Mutations in a minibinder directed at a bacterial thioredoxin

The target is thiol reductase thioredoxin from a Nitrospirota bacterium, represented by this sequence: MANDTALLRCRSCKALNRVPVKKLTQNPLCGKCKALLDFPFQAVAATAASFDQELASWLETVLVVFWAKGNDLWKKIEPAVADIAFAQAGRLKVIKVDLDAEPGLALLFSVQTAPTFLTFRDSKQLGRLDGAPREASELAQWVQSSMS

The starting minibinder has this sequence: GMTKEELERLAEQVKIFSNMSAKDQIDVIEILTRRYKRNGNNKEKQAHLLVQILVFSSAYIISRKEHGDLDLQ

The two are predicted to dock like this:
């Protein structure tokens, strides 16, 4: 069957593009309007202005983390989130939201504490985890369960 | 129609919203408005978004009056 492919929404014309994962590093262009299809290989910081587009541009699984500077649980789990973003590039998009800078997004997702993890597919929320698990492997397993 | 649970959640959100800065309050309304525009093919979702936009816009006006930002001559 088709090998690893991902569905990306063009930011310019909104057309859906199916791109082989190994081609994501080769500056793929939208088949309709030729604009660059952008896919980051690290967690992407989102704001109130950018969040919905960041979520909509990747139709596969998206992990969103609400984080806070100085939060001890976040400091402990942050390296695992970075590792997941790198290891799962092309299969998972990771979005970071600064809880203190984005109270509007926090309000709309009912997020009160950091870290809080949400998973989405095709912009539809699949799951939620309040706080951080004790082990990086537990976070990875929880994320993997949302990718099926 | 919104369920009782949805109304209760919205009421709790309004309490939080009312204590936010004017900039952050506008951010919420802008997000909801963009979502409304994007969902032109789903009237049920648009209707729920309109209720939210109405409620938060009303709360914005009340909050700004309480802070003295809109209560000018």
């Amino acid at each position: 069957m088709a090998n690893d492919t991902a569905l990306l929404r063009c930011r310019s014309c909104k057309a859906l593009n199916r791109v082989p994962v190994k081609k994501l590093t080769q500056n793929p262009l939208c088949g309709k309007c030729k604009a660059l299809l952008d896919f980051p290989f690290q967690a992407v910081a989102a704001t109130a202005a950018s969040f919905d587009q960041e979520l909509a541009s990747w139709l596969e699984t998206v992990l969103v983390v609400f984080w806070a500077k100085g939060n001890d649980l976040w400091k402990k789990i942050e390296p695992a989130v970075a590792d997941i973003a790198f290891a799962q590039a092309g299969r998972l998009k990771v979005i970071k939201v600064d809880l203190d800078a984005e109270p509007g997004l926090a309000l709309l997702f009912s997020v009160q504490t950091a870290p809080t993890f949400l998973t989405f597919r095709d912009s539809k929320q699949l799951g939620r985890l309040d706080g951080a698990p004790r082990e990086a492997s537990e976070l990875a397993q929880w994320v993997q369960s949302s990718m099926s | 129609g919104m369920t009782k649970e949805e109304l209760e959640r919205l009421a709790e959100q309004v309490k939080i919203f009312s204590n936010m800065s004017a900039k952050d309050q506008i951010d919420v309304i802008e997000i909801l408005t963009r979502r409304y525009k994007r969902n032109g093919n789903n009237k049920e979702k648009q209707a729920h978004l309109l209720v939210q936009i109405l409620v938060f816009s009303s709360a914005y006006i009340i909050s700004r009056k309480e802070h003295g930002d809109l209560d000018l001559q």

All structures and outcomes described here come from computation, and none has been measured in the laboratory.

The first design introduces p.Met20Tyr and p.Ile31Tyr into the binder and is far inferior by the score to the starting sequence, which is the initial baseline. In the baseline, binder Met20 lies in a loop against target Pro103, while Ile31, on the binder's second helix, sits among target Ala48, Leu105 and Leu108. The mutant cannot be placed reliably on the target. A tyrosine ring may be too bulky at either site, but the two effects cannot be separated.

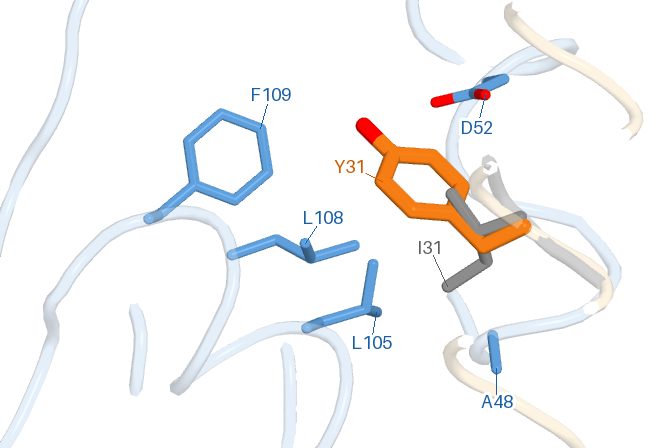
The p.Ile31Tyr mutation, overlaid on the baseline pose, with the old side chain gray, the new one orange, and target Ala48, Asp52, Leu105, Leu108 and Phe109 blue. These views use one predicted model apiece and draw its polar contacts as dashes; a bond that most other predictions lack is treated as absent in the text.

On its own, p.Ile31Thr gives a design predicted to bind much more weakly. Again no dependable complex emerges. Threonine is branched like isoleucine but is smaller and polar, which suggests that the space beside target Leu105 and Leu108 needs filling with hydrocarbon.

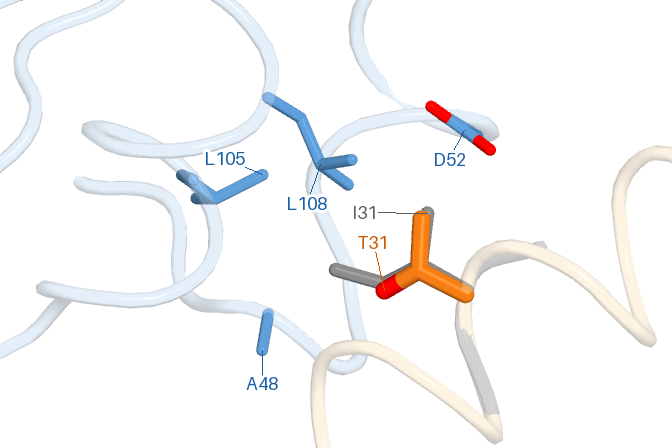
The p.Ile31Thr mutation, overlaid on the baseline pose, with target Ala48, Asp52, Leu105 and Leu108.

The design combining p.Glu5Ala and p.Met20Leu is superior by the score and becomes the baseline. Binder position 5, on the first helix, makes no lasting contact in either form. Leu20 keeps the contact with target Pro103, although binder Phe17 loses its contact with target Leu107. The less flexible leucine may suit the proline ring better than methionine does, but neither mutation is tested alone.

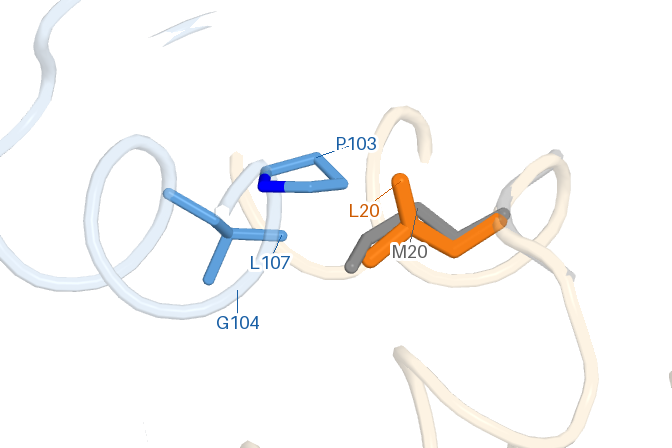
The p.Met20Leu mutation beside target Pro103, Gly104 and Leu107.

With p.Arg34Tyr and p.Phe56Leu, the binder is predicted to bind far more weakly. In the baseline, its Arg34 forms a hydrogen bond to the backbone of target Ala48, and its Phe56, on the third helix, leans on target Leu107. The mutant's placement is uncertain. Tyrosine may fail to reproduce the hydrogen bond, or the smaller leucine may fall short of the target.

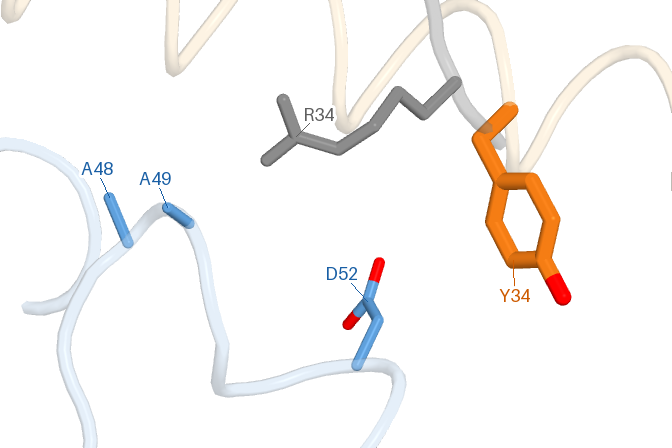
The p.Arg34Tyr mutation with target Ala48, Ala49 and Asp52.

Pairing p.Leu20Met with p.Asp24Glu makes a design that is markedly inferior by the score. Both binder positions still touch target Pro103, and binder Met20 and Phe17 even gain contact with target Leu107, so the contacts do not explain the decline. The return to methionine may undo the earlier gain, and the longer glutamate may fit poorly where the second helix meets the proline.

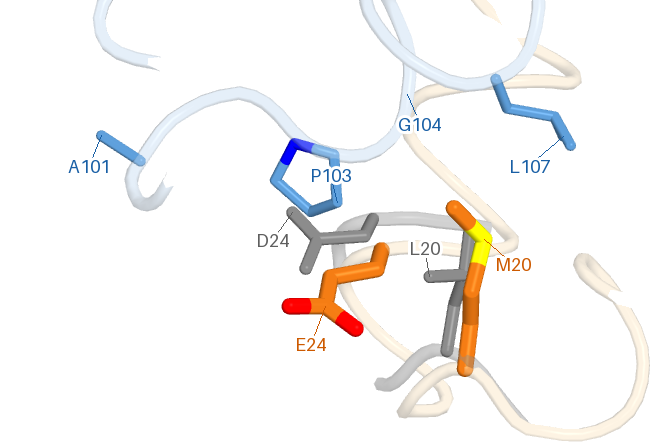
The p.Leu20Met and p.Asp24Glu mutations with target Ala101, Pro103, Gly104 and Leu107.

A design adding only p.Leu20Glu is predicted to bind much more weakly. The baseline leucine rests on target Pro103, whereas the glutamate mutant has no trustworthy bound arrangement. The likely cost is that of removing water from a carboxylate against a nonpolar ring, perhaps compounded by the negative charge of target Glu102.

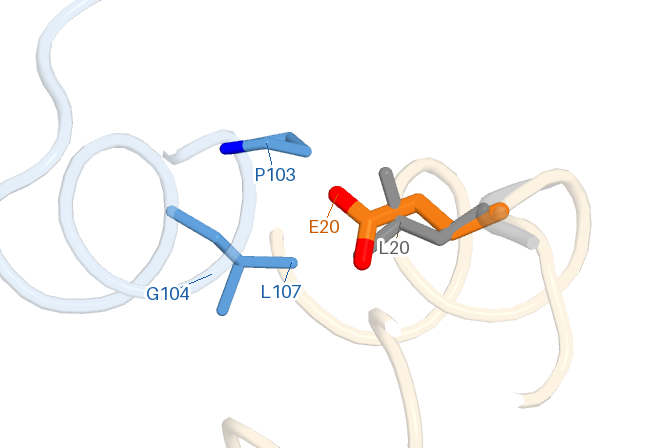
The p.Leu20Glu mutation beside target Pro103, Gly104 and Leu107.

The next design, with p.Leu32Asp and p.Arg38Lys, is far inferior by the score. On the binder's second helix, Leu32 fits against target Leu108, which the aspartate only grazes. Binder Arg38 forms a salt bridge with target Asp52, while the lysine merely brushes target Ser123. Binder Phe17 regains target Leu107, but this apparently cannot offset the loss of both a hydrophobic contact and a charge pair.

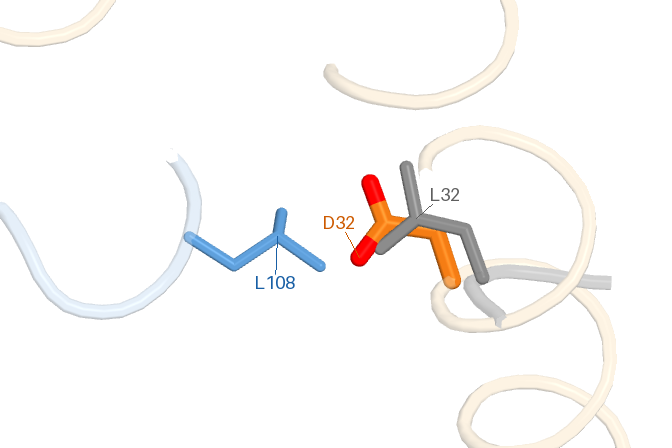
The p.Leu32Asp mutation next to target Leu108.

With p.Ser21Lys, the binder is predicted to bind more tightly, and the mutation is carried into the baseline. Neither serine nor lysine at this loop position engages the target consistently, but binder Phe17 returns to target Leu107. The lysine may act indirectly, through the shape of the loop or the binder's charge, though the contacts leave the cause open.

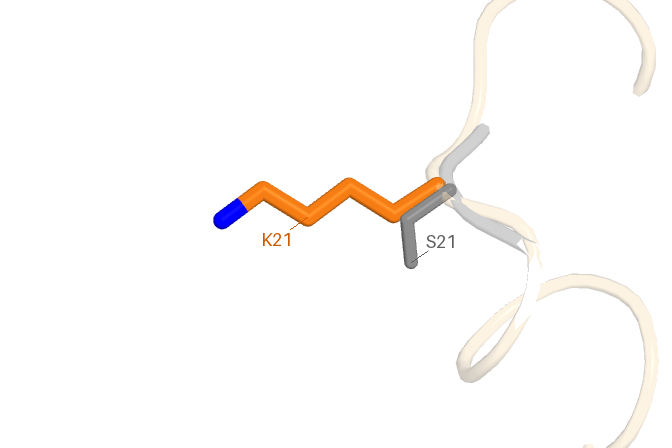
The p.Ser21Lys mutation, with no target residue near enough to draw.

The design bearing p.Asp24Phe and p.Asp27Tyr is predicted to bind far more weakly. On the binder's second helix, Asp24 touches target Pro103, and Asp27 lies against target Ala48, close to the like charge of target Glu102. Although the change removes that possible repulsion, the mutant finds no reliable position on the target. One or both rings may be too large for the available space.

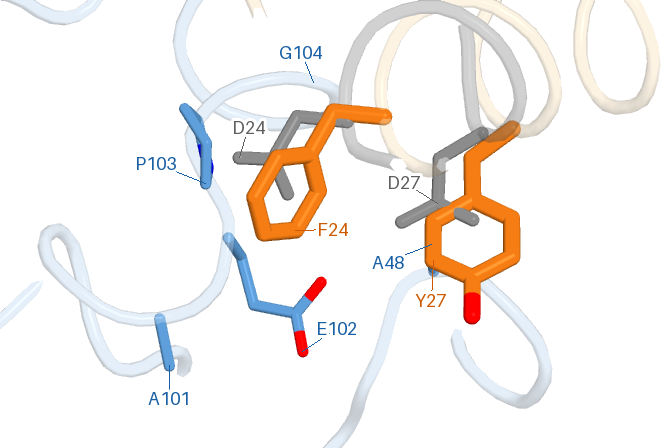
The p.Asp24Phe and p.Asp27Tyr mutations with target Ala48, Ala101, Glu102, Pro103 and Gly104.

Adding p.Ser18Pro and p.Gly40Ala yields a design that is superior by the score and replaces the baseline. Neither binder site, one in the first helix and the other in a loop, holds a contact with the target before or after. Binder Leu20, however, now reaches target Leu107 as well as Pro103. Both mutations restrict backbone motion, so either could help to position the interface residues.

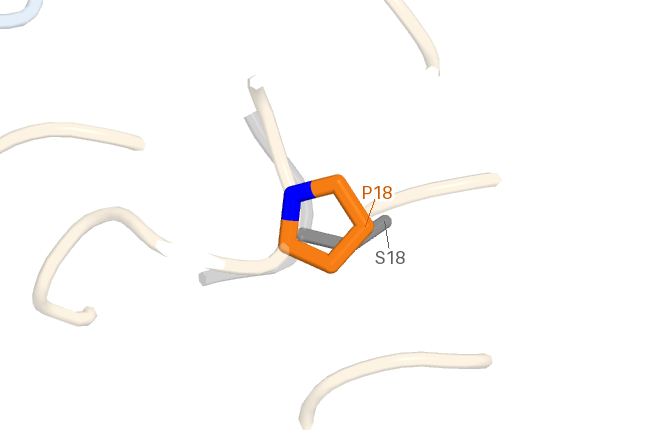
The p.Ser18Pro mutation, with no target residue within drawing range.

The p.His48Asn design is about equal by the score, and the baseline is retained. This position on the binder's third helix has no persistent target contact with either side chain, which is consistent with the lack of effect.

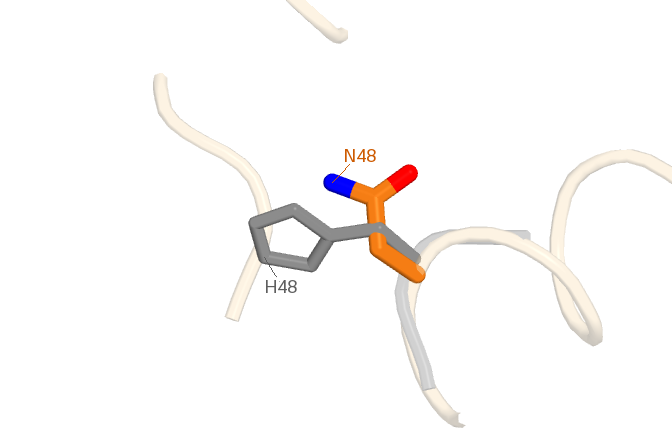
The p.His48Asn mutation, with no target residue close enough to show.

Together, p.Ile16Val and p.Leu20Val give a design predicted to bind much more weakly. Ile16, on the binder's first helix, touches target Leu107 and Gln112, but valine keeps only Leu107. Binder Val20 likewise keeps target Pro103 and loses Leu107. Each side chain is one carbon smaller, suggesting that reach matters as well as hydrophobicity at one or both sites.

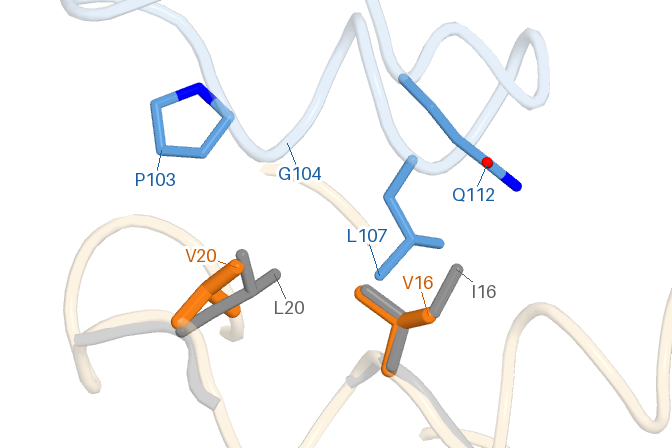
The p.Leu20Val and p.Ile16Val mutations with target Pro103, Gly104, Leu107 and Gln112.

With p.Thr3Ser and p.Asn19Lys, predicted binding is essentially unchanged, and neither mutation is kept. These binder positions, in the opening loop and the first helix, form no steady target contact before or after, so there is probably little to gain or lose.

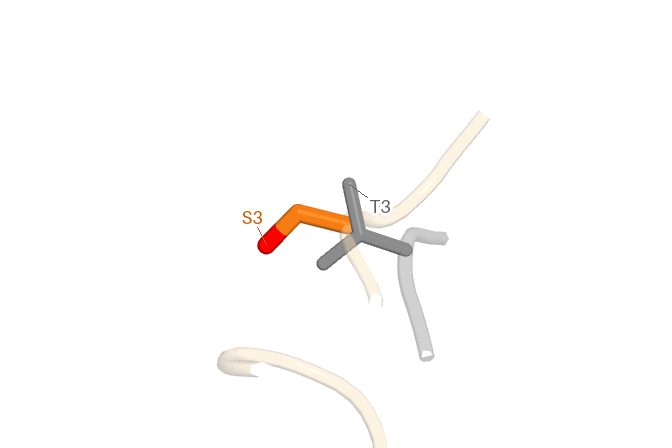
The p.Thr3Ser mutation, with no target residue near enough to draw.

The design combining p.Ile16Leu and p.Arg35Lys is inferior by the score. Binder Leu16 only skims target Leu107 and Gln112, perhaps because it branches at a different carbon from isoleucine. On the second helix, binder Arg35 lies against target Asp52 and forms a salt bridge with it, whereas lysine, which lacks the broad guanidinium group, holds no contact. Binder Arg34 takes up a salt bridge with Asp52, apparently without making up the difference.

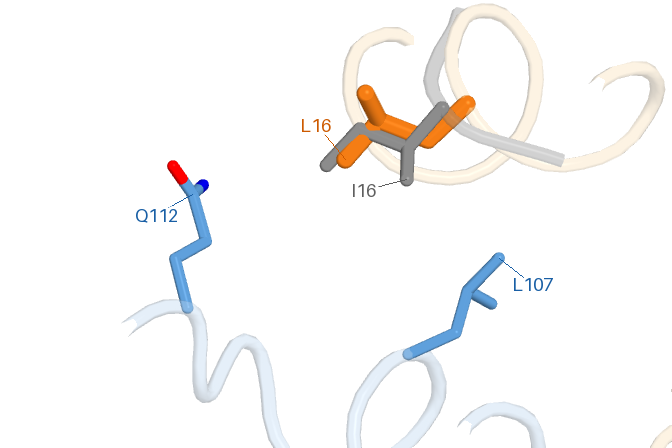
The p.Ile16Leu mutation with target Leu107 and Gln112.

Introducing p.Phe17Arg and p.Arg34His produces a design predicted to bind far more weakly. In the baseline, binder Phe17 rests on target Leu107 and binder Arg34 hydrogen-bonds to the backbone of target Ala48, but the mutant's binding mode is unresolved. A charge beside the leucine may be unfavorable, or histidine may be too short to reach the backbone.

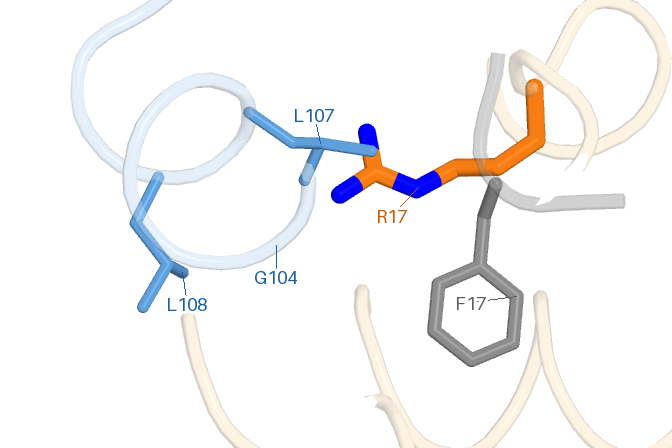
The p.Phe17Arg mutation, overlaid on the baseline pose, with target Gly104, Leu107 and Leu108.

A design with p.Phe17Tyr and p.Arg38Tyr is comparable by the score, and the baseline stands. Binder Tyr17 keeps an aromatic ring against target Leu107. Binder Tyr38 gives up the salt bridge with target Asp52 and makes only glancing contact with target Arg9. That bridge may therefore be dispensable, which would point to p.Leu32Asp as the main cost in its earlier pairing with p.Arg38Lys.

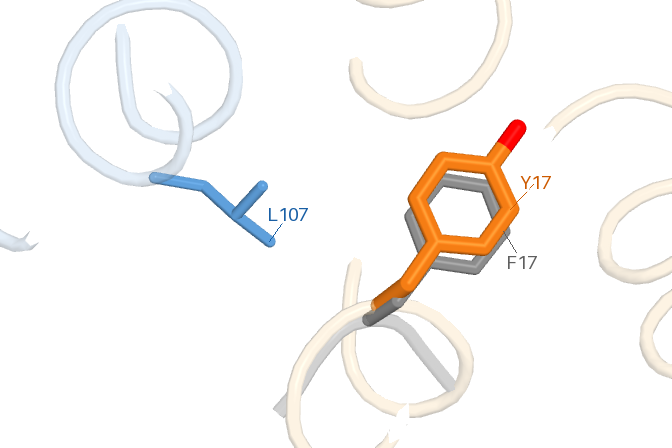
The p.Phe17Tyr mutation beside target Leu107.

The mutations p.Arg9Leu and p.Gln13Met, both on the binder's first helix, make a design far inferior by the score. Position 9 just grazes target Ser110 in either form. Binder Gln13 hydrogen-bonds to the backbone of target Leu107 and Leu108, whereas methionine touches both without those bonds, and binder Phe17 and Leu20 lose contact with Leu107. The glutamine amide may thus hold this part of the binder in register, although its effect is not isolated.

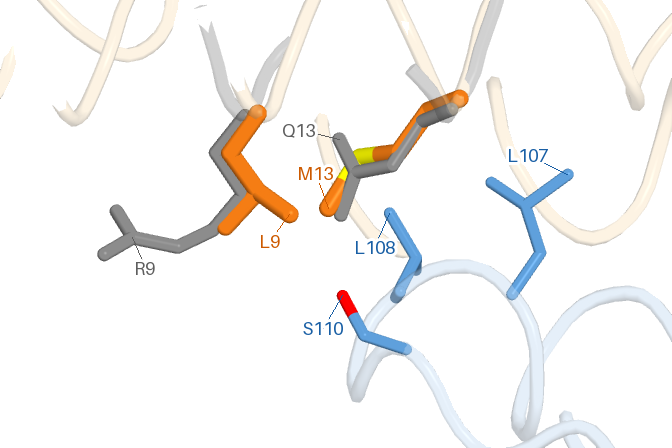
The p.Gln13Met and p.Arg9Leu mutations with target Leu107, Leu108 and Ser110.

With p.Phe17Tyr and p.Asp24Glu, the design is predicted to bind more weakly. Binder Tyr17 still meets target Leu107 and binder Glu24 still meets target Pro103, so the contacts offer no explanation. Glutamate is the likelier cause, since both designs containing it decline, while Tyr17 also appears in a neutral one.

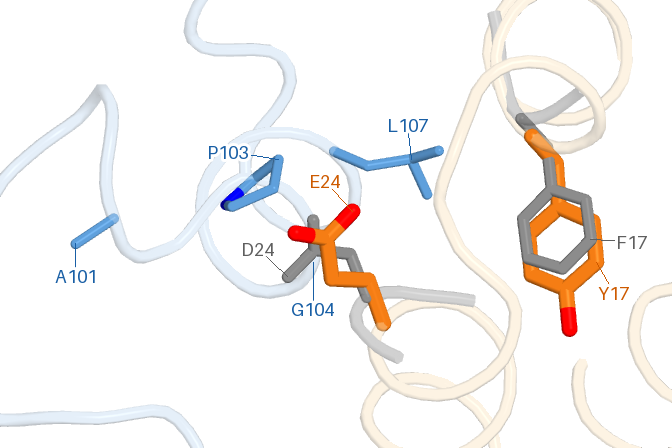
The p.Asp24Glu and p.Phe17Tyr mutations with target Ala101, Pro103, Gly104 and Leu107.

The best design carries p.Glu5Ala, p.Ser18Pro, p.Met20Leu, p.Ser21Lys and p.Gly40Ala. It is far superior by the score to the starting binder, and its interface is predicted with confidence. Its sequence is: GMTKAELERLAEQVKIFPNLKAKDQIDVIEILTRRYKRNANNKEKQAHLLVQILVFSSAYIISRKEHGDLDLQ

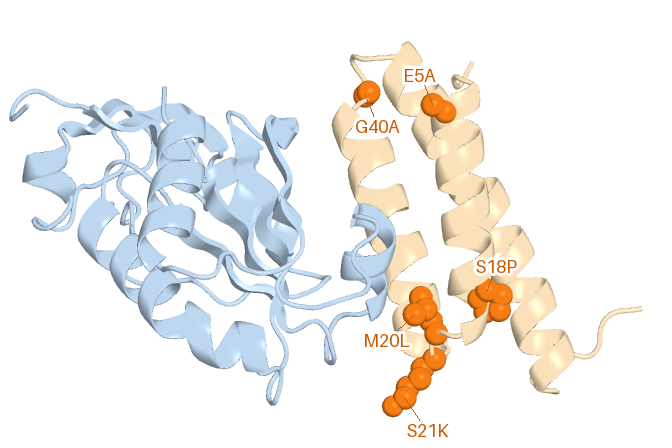
The whole final complex, with the target pale blue, the binder pale orange, and the side chains that differ from the start as orange spheres.

The predictions favor a binder that covers the target's nonpolar patch at Pro103, Gly104, Leu105, Leu107 and Leu108 with closely fitted hydrophobic side chains. In the binder these are isoleucine at 16 and 31, leucine at 20 and 32, valine at 28, and aromatic rings at 17 and 56. Around them, binder Gln13 and Arg34 hydrogen-bond to the target backbone, and binder Arg35 pairs with target Asp52, while binder Arg38 seems less important. Short aspartates at binder positions 24 and 27 are preferred to the larger residues tried. The predictions disfavor charged or small polar residues on the patch, shortened aliphatic side chains, and bulky rings at 20, 24, 27 and 31, though much of this evidence comes from paired mutations. They also favor certain changes outside the contact surface, namely Lys21 and the Pro18 and Ala40 pair, which may help to present the binder's existing contacts.